Changing an antibody Fv against an MbtH domain protein

The target is an MbtH domain protein from Xanthomonadales: MVDVVEFLSSGDHPVELSRYASAGELQSRIERGYVLVKFTDTRGGTELGVRLDKSRCAIDGADFDKAAGRVRLLGTLTLDFVDVECEVDIDVASLAGQGRIRVLDAAAATHH

The starting Fv, numbered sequentially along each chain: VH: DVQLQESGPSLVKPSQTLSLTCSVTGDPFIFNALSWIRKFPGNRLEYMGYVYNGGSTGYNPSLKSRISITRDTSKNQYYLDLNSVTTEDTATYYCANNDGDYWGQGTLVTVSA VL: DIVLTQSPATLSVTPGNSVSLSCRASQSISSRLHWYQQKSHESPRLLIKYASTLESGIPSRFSGSGSGTDFTLSINSVETEDFGMYFCQQSSNSLYTFGGGTKLEIK

Predicted complex (target, then binder):
Amino acid sequence: MVDVVEFLSSGDHPVELSRYASAGELQSRIERGYVLVKFTDTRGGTELGVRLDKSRCAIDGADFDKAAGRVRLLGTLTLDFVDVECEVDIDVASLAGQGRIRVLDAAAATHH
Amino acid sequence: DVQLQESGPSLVKPSQTLSLTCSVTGDPFIFNALSWIRKFPGNRLEYMGYVYNGGSTGYNPSLKSRISITRDTSKNQYYLDLNSVTTEDTATYYCANNDGDYWGQGTLVTVSA
Amino acid sequence: DIVLTQSPATLSVTPGNSVSLSCRASQSISSRLHWYQQKSHESPRLLIKYASTLESGIPSRFSGSGSGTDFTLSINSVETEDFGMYFCQQSSNSLYTFGGGTKLEIK
Repeated sequence: MVDVVEFLSSGDHPVELSRYASAGELQSRIERGYVLVKFTDTRGGTELGVRLDKSRCAIDGADFDKAAGRVRLLGTLTLDFVDVECEVDIDVASLAGQGRIRVLDAAAATHH
Repeated sequence: DVQLQESGPSLVKPSQTLSLTCSVTGDPFIFNALSWIRKFPGNRLEYMGYVYNGGSTGYNPSLKSRISITRDTSKNQYYLDLNSVTTEDTATYYCANNDGDYWGQGTLVTVSA
Repeated sequence: DIVLTQSPATLSVTPGNSVSLSCRASQSISSRLHWYQQKSHESPRLLIKYASTLESGIPSRFSGSGSGTDFTLSINSVETEDFGMYFCQQSSNSLYTFGGGTKLEIK
């Protein structure tokens, strides 16, 4: 198996919110507290469901009605047994941007 | 809330292809990758392989020439095909998410002439 | 392949007593070891991930420890619903493997 956690936790990666047809749909998903994020630089892509931490998201820079501006979304998920944080910075017009993963479980990230 | 359910034949003849389906209901966020695991008589578990939502797969090398794991994105279903089975492939087959916290009920497949 | 050796194969215990189950890896797997319970006619149930992290909904009498090659699942004050099979599983490389299991049975 490819170690997706190790790869995605190293630096920034291109992402798309490919499940959403519009900024309005993205807004609705942010309000519900979950977004699907596709990392496009893995073979076949890696689509992750992210449970948002709304207190750590920045959406004030977006106009969802006009599909303009940028959002920063931050949340958590479990990926291949590893609890991770996912942070993405998204251009609302294109529904694309950059993202990264950070390992939350110190035991999972520990070198011995 | 998520449920996985395996379905397919309970009896397969040697040299045939074993084909199983894993049907998923509930929240799609849970399935970043789906795995197939089997349990032999005598309680030995074997990880067979996985498929990520983007389509990337990985297979146990001992099965690589015979196994295919696929998915249908429109039906929320995942498939296992195991070619050229023998009686040694008799086992209970499970689908599970790749984090190991959601499992189907398992389906016993007997390979017998 | 990373071989996981579980011992003992069978462990008989009177309810109320505490037990420890061993899993030893053929090479270092850091803390990438997970524990499952499987009762008769049921699917495996994840108890512990990454050696020591208790899954949500699992009673606190279960705990895990270890790193590298030697891992332990502990059950403090075994209850009657705890009898069944216990498996360890590693996720250190591209091929996940399981231990041979320990059967926990009533003494």

Every structure here is computed, and every statement about binding rests on a prediction rather than a measurement.

Round 1. What does heavy G54L, in CDR-H2, do to the starting design?

Prediction: A loss. The glycine only grazes target G44 and G45. With leucine the complex cannot be modelled reliably, so contacts offer no explanation. The starting design remains the parent, the best so far, on which the next change is made.

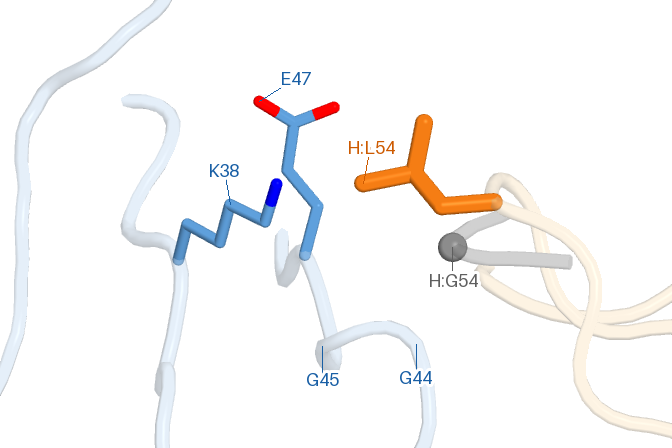
Heavy G54L overlaid on the parent's pose near target K38, G44, G45 and E47, with the old side chain gray, the new orange and target residues blue. These views use one predicted model apiece and draw its polar contacts as dashes; the text follows the consensus of the predictions, so the two can differ.

Round 2. How does heavy D99Y, in CDR-H3, fare?

Prediction: Binding is expected to weaken. Despite the like charge of target D80 nearby, the aspartate rests against target T78 and hydrogen-bonds to the backbone of D80 and F81. The tyrosine variant has no dependable placement, perhaps because a bulky ring cannot reproduce those bonds. The aspartate stays.

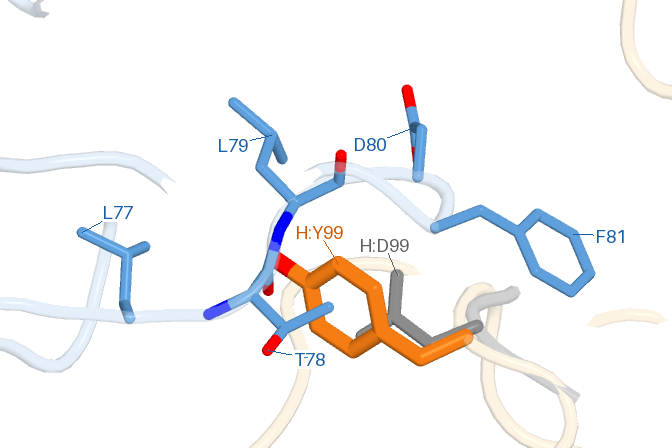
Heavy D99Y overlaid on the parent's pose beside target L77 through F81.

Round 3. What follows from light Y50N, in CDR-L2?

Prediction: A gain. The tyrosine lies against target F81, V82 and A108, whereas asparagine hydrogen-bonds to the F81 backbone. A small amide seems to suit this spot better than a ring, even though light T53 loses its hydrogen bond to target D105. This variant becomes the parent.

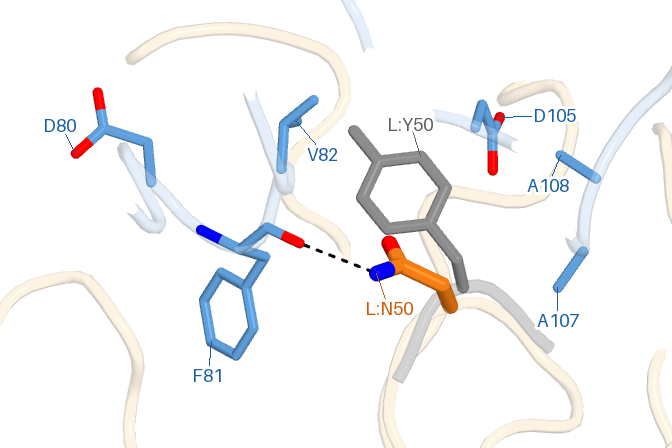
Light Y50N with target D80, F81, V82, D105, A107 and A108.

Round 4. What if heavy F29Y, in CDR-H1, is combined with heavy G54L?

Prediction: The pair brings a gain and is carried forward. Tyrosine keeps the phenylalanine's contacts with target Y34 and L36, adding a hydrogen bond to R19 and, through its backbone, another to Y34. Leucine settles against target K38, G45, T46 and E47, a patch glycine hardly reaches. Neither change can take sole credit, and given round 1, leucine's value appears to depend on the rest of the binder.

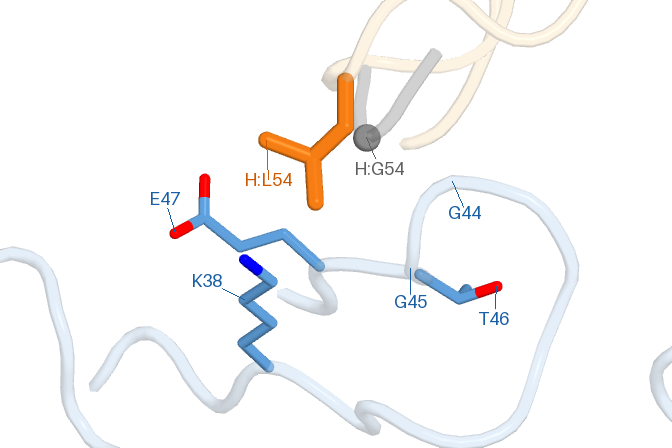
Heavy G54L with target K38 and G44 through E47.

Round 5. What is the effect of light Y96L, in CDR-L3?

Prediction: A large loss, so tyrosine stays. Its ring meets target F81, while leucine finds no lasting contact. Light L46 and Q89 also lose F81, and light R32 loses target V82. The ring probably helps hold the whole pocket around F81.

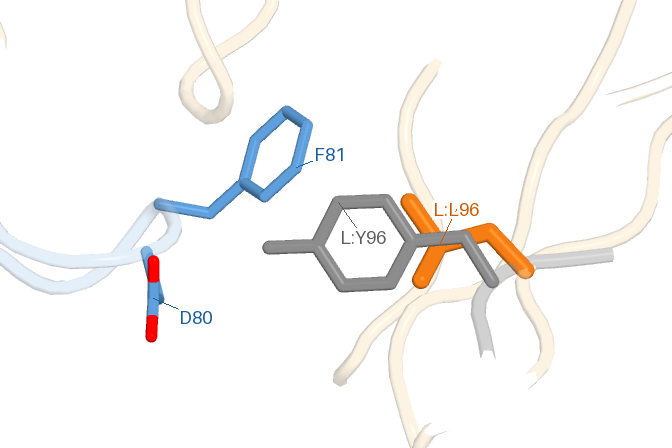
Light Y96L beside target D80 and F81.

Round 6. How does light R32L, in CDR-L1, compare with the parent?

Prediction: It gives a loss and is dropped. Arginine forms a salt bridge with target D3 and leans on V82. Leucine has no charge to offer D3 and merely brushes V82.

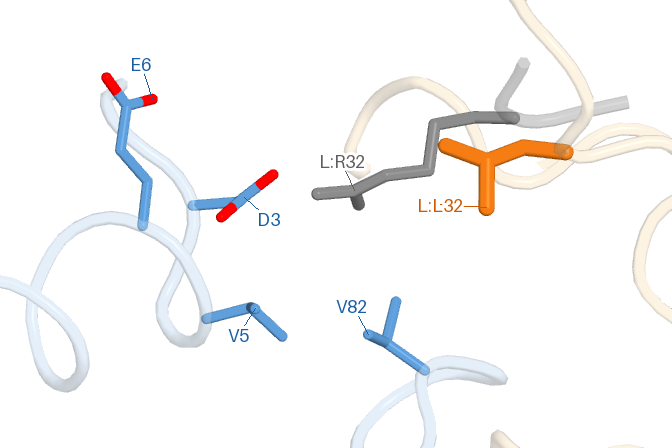
Light R32L with target D3, V5, E6 and V82.

Round 7. And light R32V?

Prediction: Here the loss is large, and the variant cannot be docked with certainty. Like leucine, valine cannot form the salt bridge, and it has even less reach toward target V82. Both results suggest that a long, positive side chain suits this parent, which keeps its arginine.

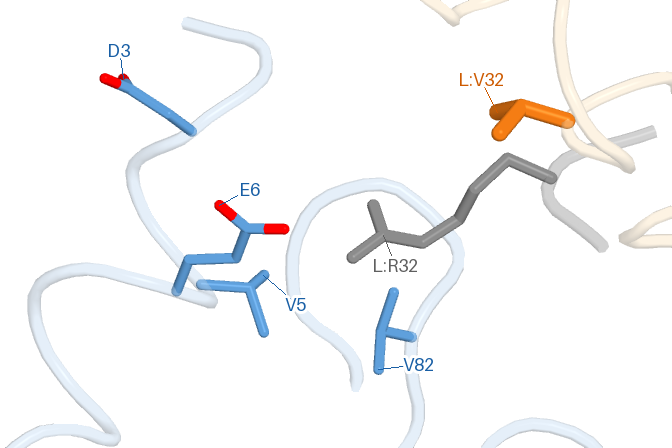
Light R32V with target D3, V5, E6 and V82.

Round 8. What comes of heavy Y29H together with light S94V, in CDR-L3?

Prediction: Essentially no change, and the parent stands. Histidine retains the contacts with target Y34 and L36, including the backbone hydrogen bond, but lacks the bond to R19. Valine rests on target M1, which serine scarcely meets. The changes may each matter little, or they may cancel.

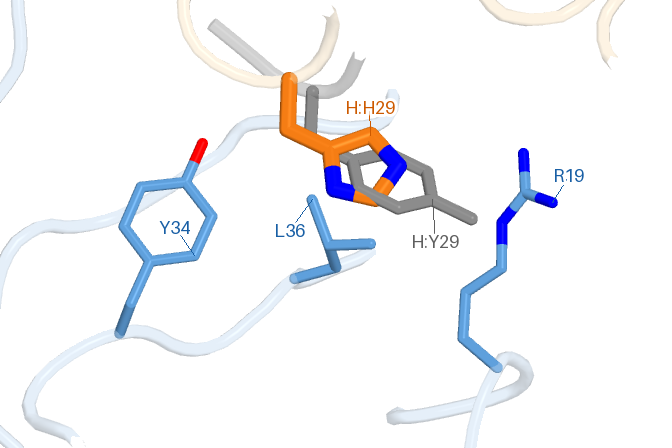
Heavy Y29H near target R19, Y34 and L36.

Round 9. What does heavy N98D do in CDR-H3?

Prediction: It causes a large loss and is discarded. In the parent, the asparagine sits just within reach of target D80 and F81. The variant yields no trustworthy complex, plausibly because another negative charge, next to heavy D99, repels target D80.

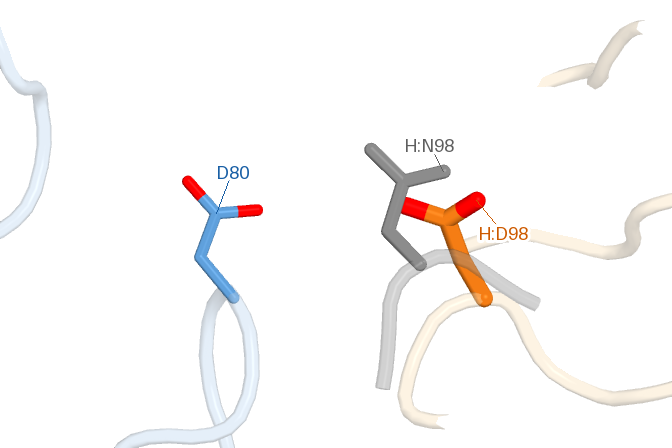
Heavy N98D beside target D80.

Round 10. How does heavy L54S turn out?

Prediction: A loss. Serine hydrogen-bonds to the backbone of target G45 but gives up leucine's broad contact with K38, G45, T46 and E47. In this parent, covering the patch seems worth more than the polar bond, and leucine remains.

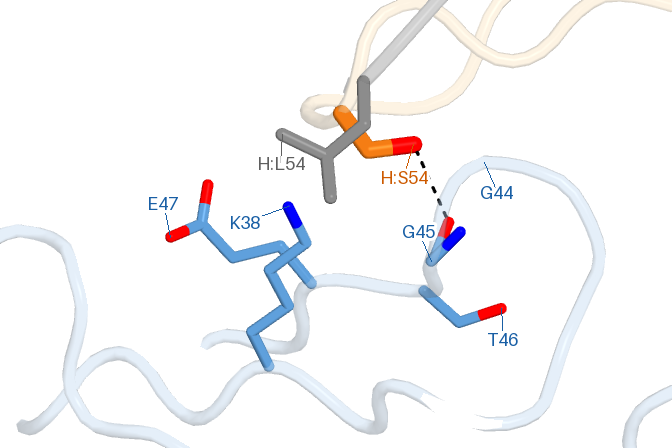
Heavy L54S with target K38 and G44 through E47.

Round 11. What happens with heavy N98R and heavy G100W, both in CDR-H3?

Prediction: Together they produce a large loss, and neither is kept. The asparagine lightly touches target D80 and F81, and the glycine skims F81. Arginine could in principle pair with D80, but no reliable arrangement emerges. Crowding is a possible cause, though the blame cannot be divided between the changes.

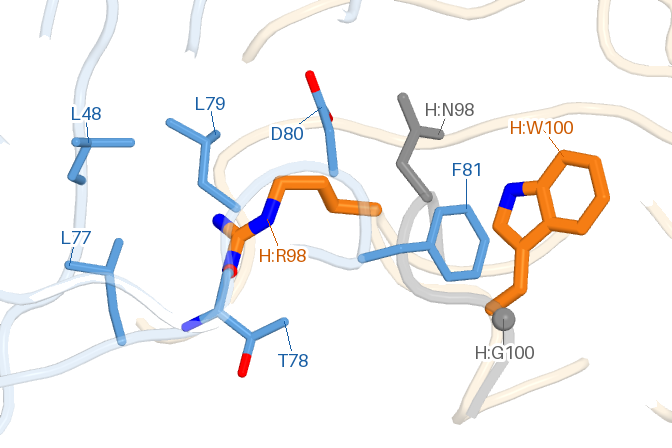
Heavy N98R and G100W with target L48 and L77 through F81.

Round 12. What about light L95F, in CDR-L3?

Prediction: Binding stays about level, so the parent is retained. Leucine has only a glancing contact with target M1, and phenylalanine has no consistent contact at all. This side chain appears peripheral.

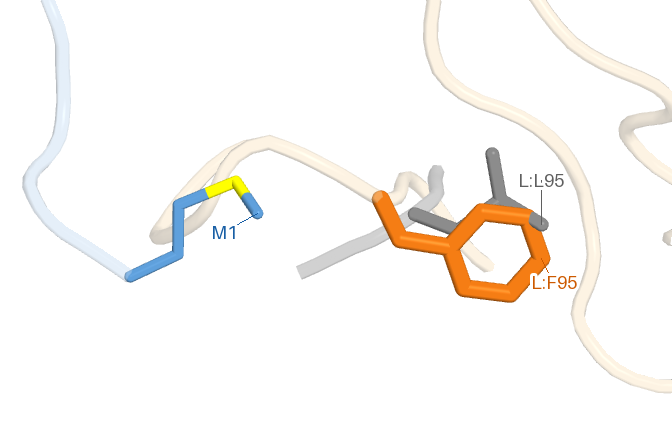
Light L95F near target M1.

Round 13. Where does heavy L54K lead?

Prediction: To a large loss, with the binding geometry left uncertain. The leucine, which stays, covers target K38, G45, T46 and E47. Lysine might pair with E47, but it would also bring positive charge near K38, which may be the greater influence.

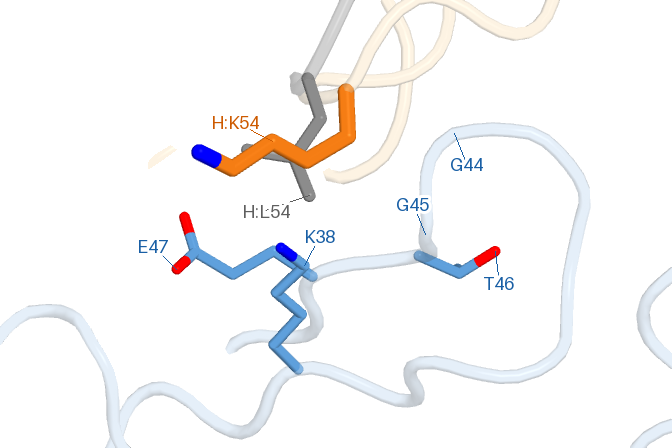
Heavy L54K with target K38 and G44 through E47.

Round 14. What results from heavy F31I, in CDR-H1?

Prediction: A gain, making this the new parent. Neither residue holds a contact with the target. However, heavy Y29 now lies against target R51 and hydrogen-bonds to it, while losing L36 and its backbone bond to Y34. Light R32 also leaves target V82. The benefit may be indirect, through a reshaped CDR-H1.

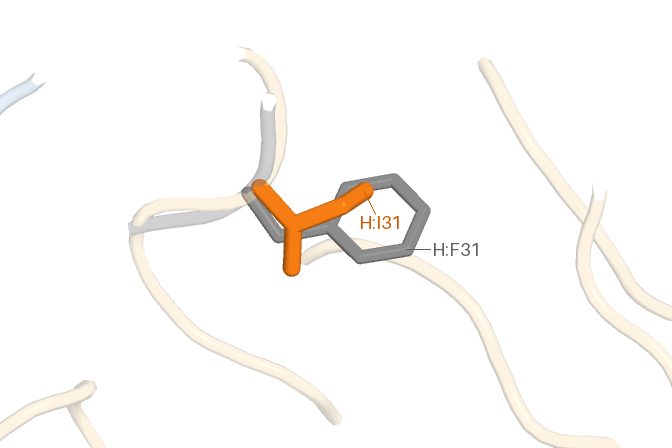
Heavy F31I, with no target residue near enough to draw.

Round 15. How does heavy P28S, in the same loop, perform?

Prediction: It gives a gain and is adopted. Neither proline nor serine steadily touches the target, and light L46 loses contact with target F81, so the contacts do not explain the result. Removing proline's backbone constraint may let the loop settle better.

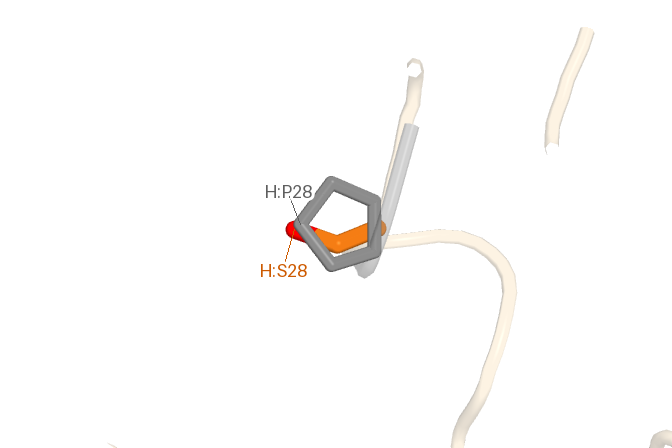
Heavy P28S, with no target residue near enough to draw.

Round 16. What is the outcome of heavy Y29N?

Prediction: A large loss, and tyrosine is kept. It spans target Y34, G49 and R51, while asparagine reaches only Y34, even with a backbone hydrogen bond there. Since phenylalanine and histidine also cover more than Y34 in earlier designs, a flat aromatic ring is probably what matters.

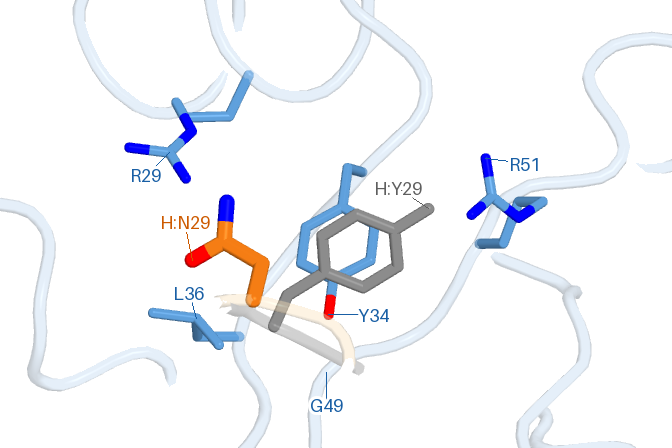
Heavy Y29N with target R29, Y34, L36, G49 and R51.

The best design is the one from round 15. It carries heavy P28S, F29Y, F31I and G54L with light Y50N, and shows a large predicted gain over the start, with a confidently modelled interface.

Its sequence is: VH: DVQLQESGPSLVKPSQTLSLTCSVTGDSYIINALSWIRKFPGNRLEYMGYVYNLGSTGYNPSLKSRISITRDTSKNQYYLDLNSVTTEDTATYYCANNDGDYWGQGTLVTVSA VL: DIVLTQSPATLSVTPGNSVSLSCRASQSISSRLHWYQQKSHESPRLLIKNASTLESGIPSRFSGSGSGTDFTLSINSVETEDFGMYFCQQSSNSLYTFGGGTKLEIK

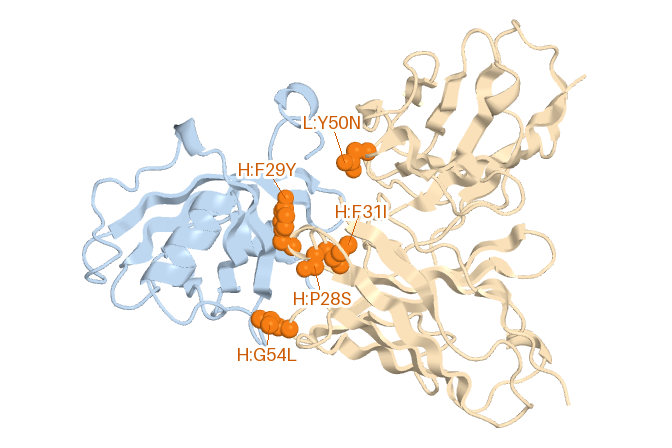
The final complex, with the target pale blue, the binder pale orange and the side chains that differ from the start as orange spheres.

What does this target want from a binder? The predictions favor close recognition of its D80–F81 loop. Light Y96 supplies an aromatic ring against target F81, supported by light H34, Q89 and S91. The compact, polar light N50 and heavy D99 bond to that loop's backbone, and in the final model heavy N98 and Y52 hydrogen-bond to target D80.

Along the target's strands, the predictions favor an aromatic residue at heavy 29 against Y34 and R51 and, alongside the other retained changes, leucine at heavy 54 over K38 and G45 through E47. Light 32 prefers arginine to leucine or valine, although its salt bridge with target D3 is not among the final contacts. Isoleucine at heavy 31 and serine at heavy 28 are favored without direct contact.

The predictions argue against added bulk in heavy 98–100, aspartate at heavy 98, serine or lysine at heavy 54, and giving up the ring at heavy 29 or light 96.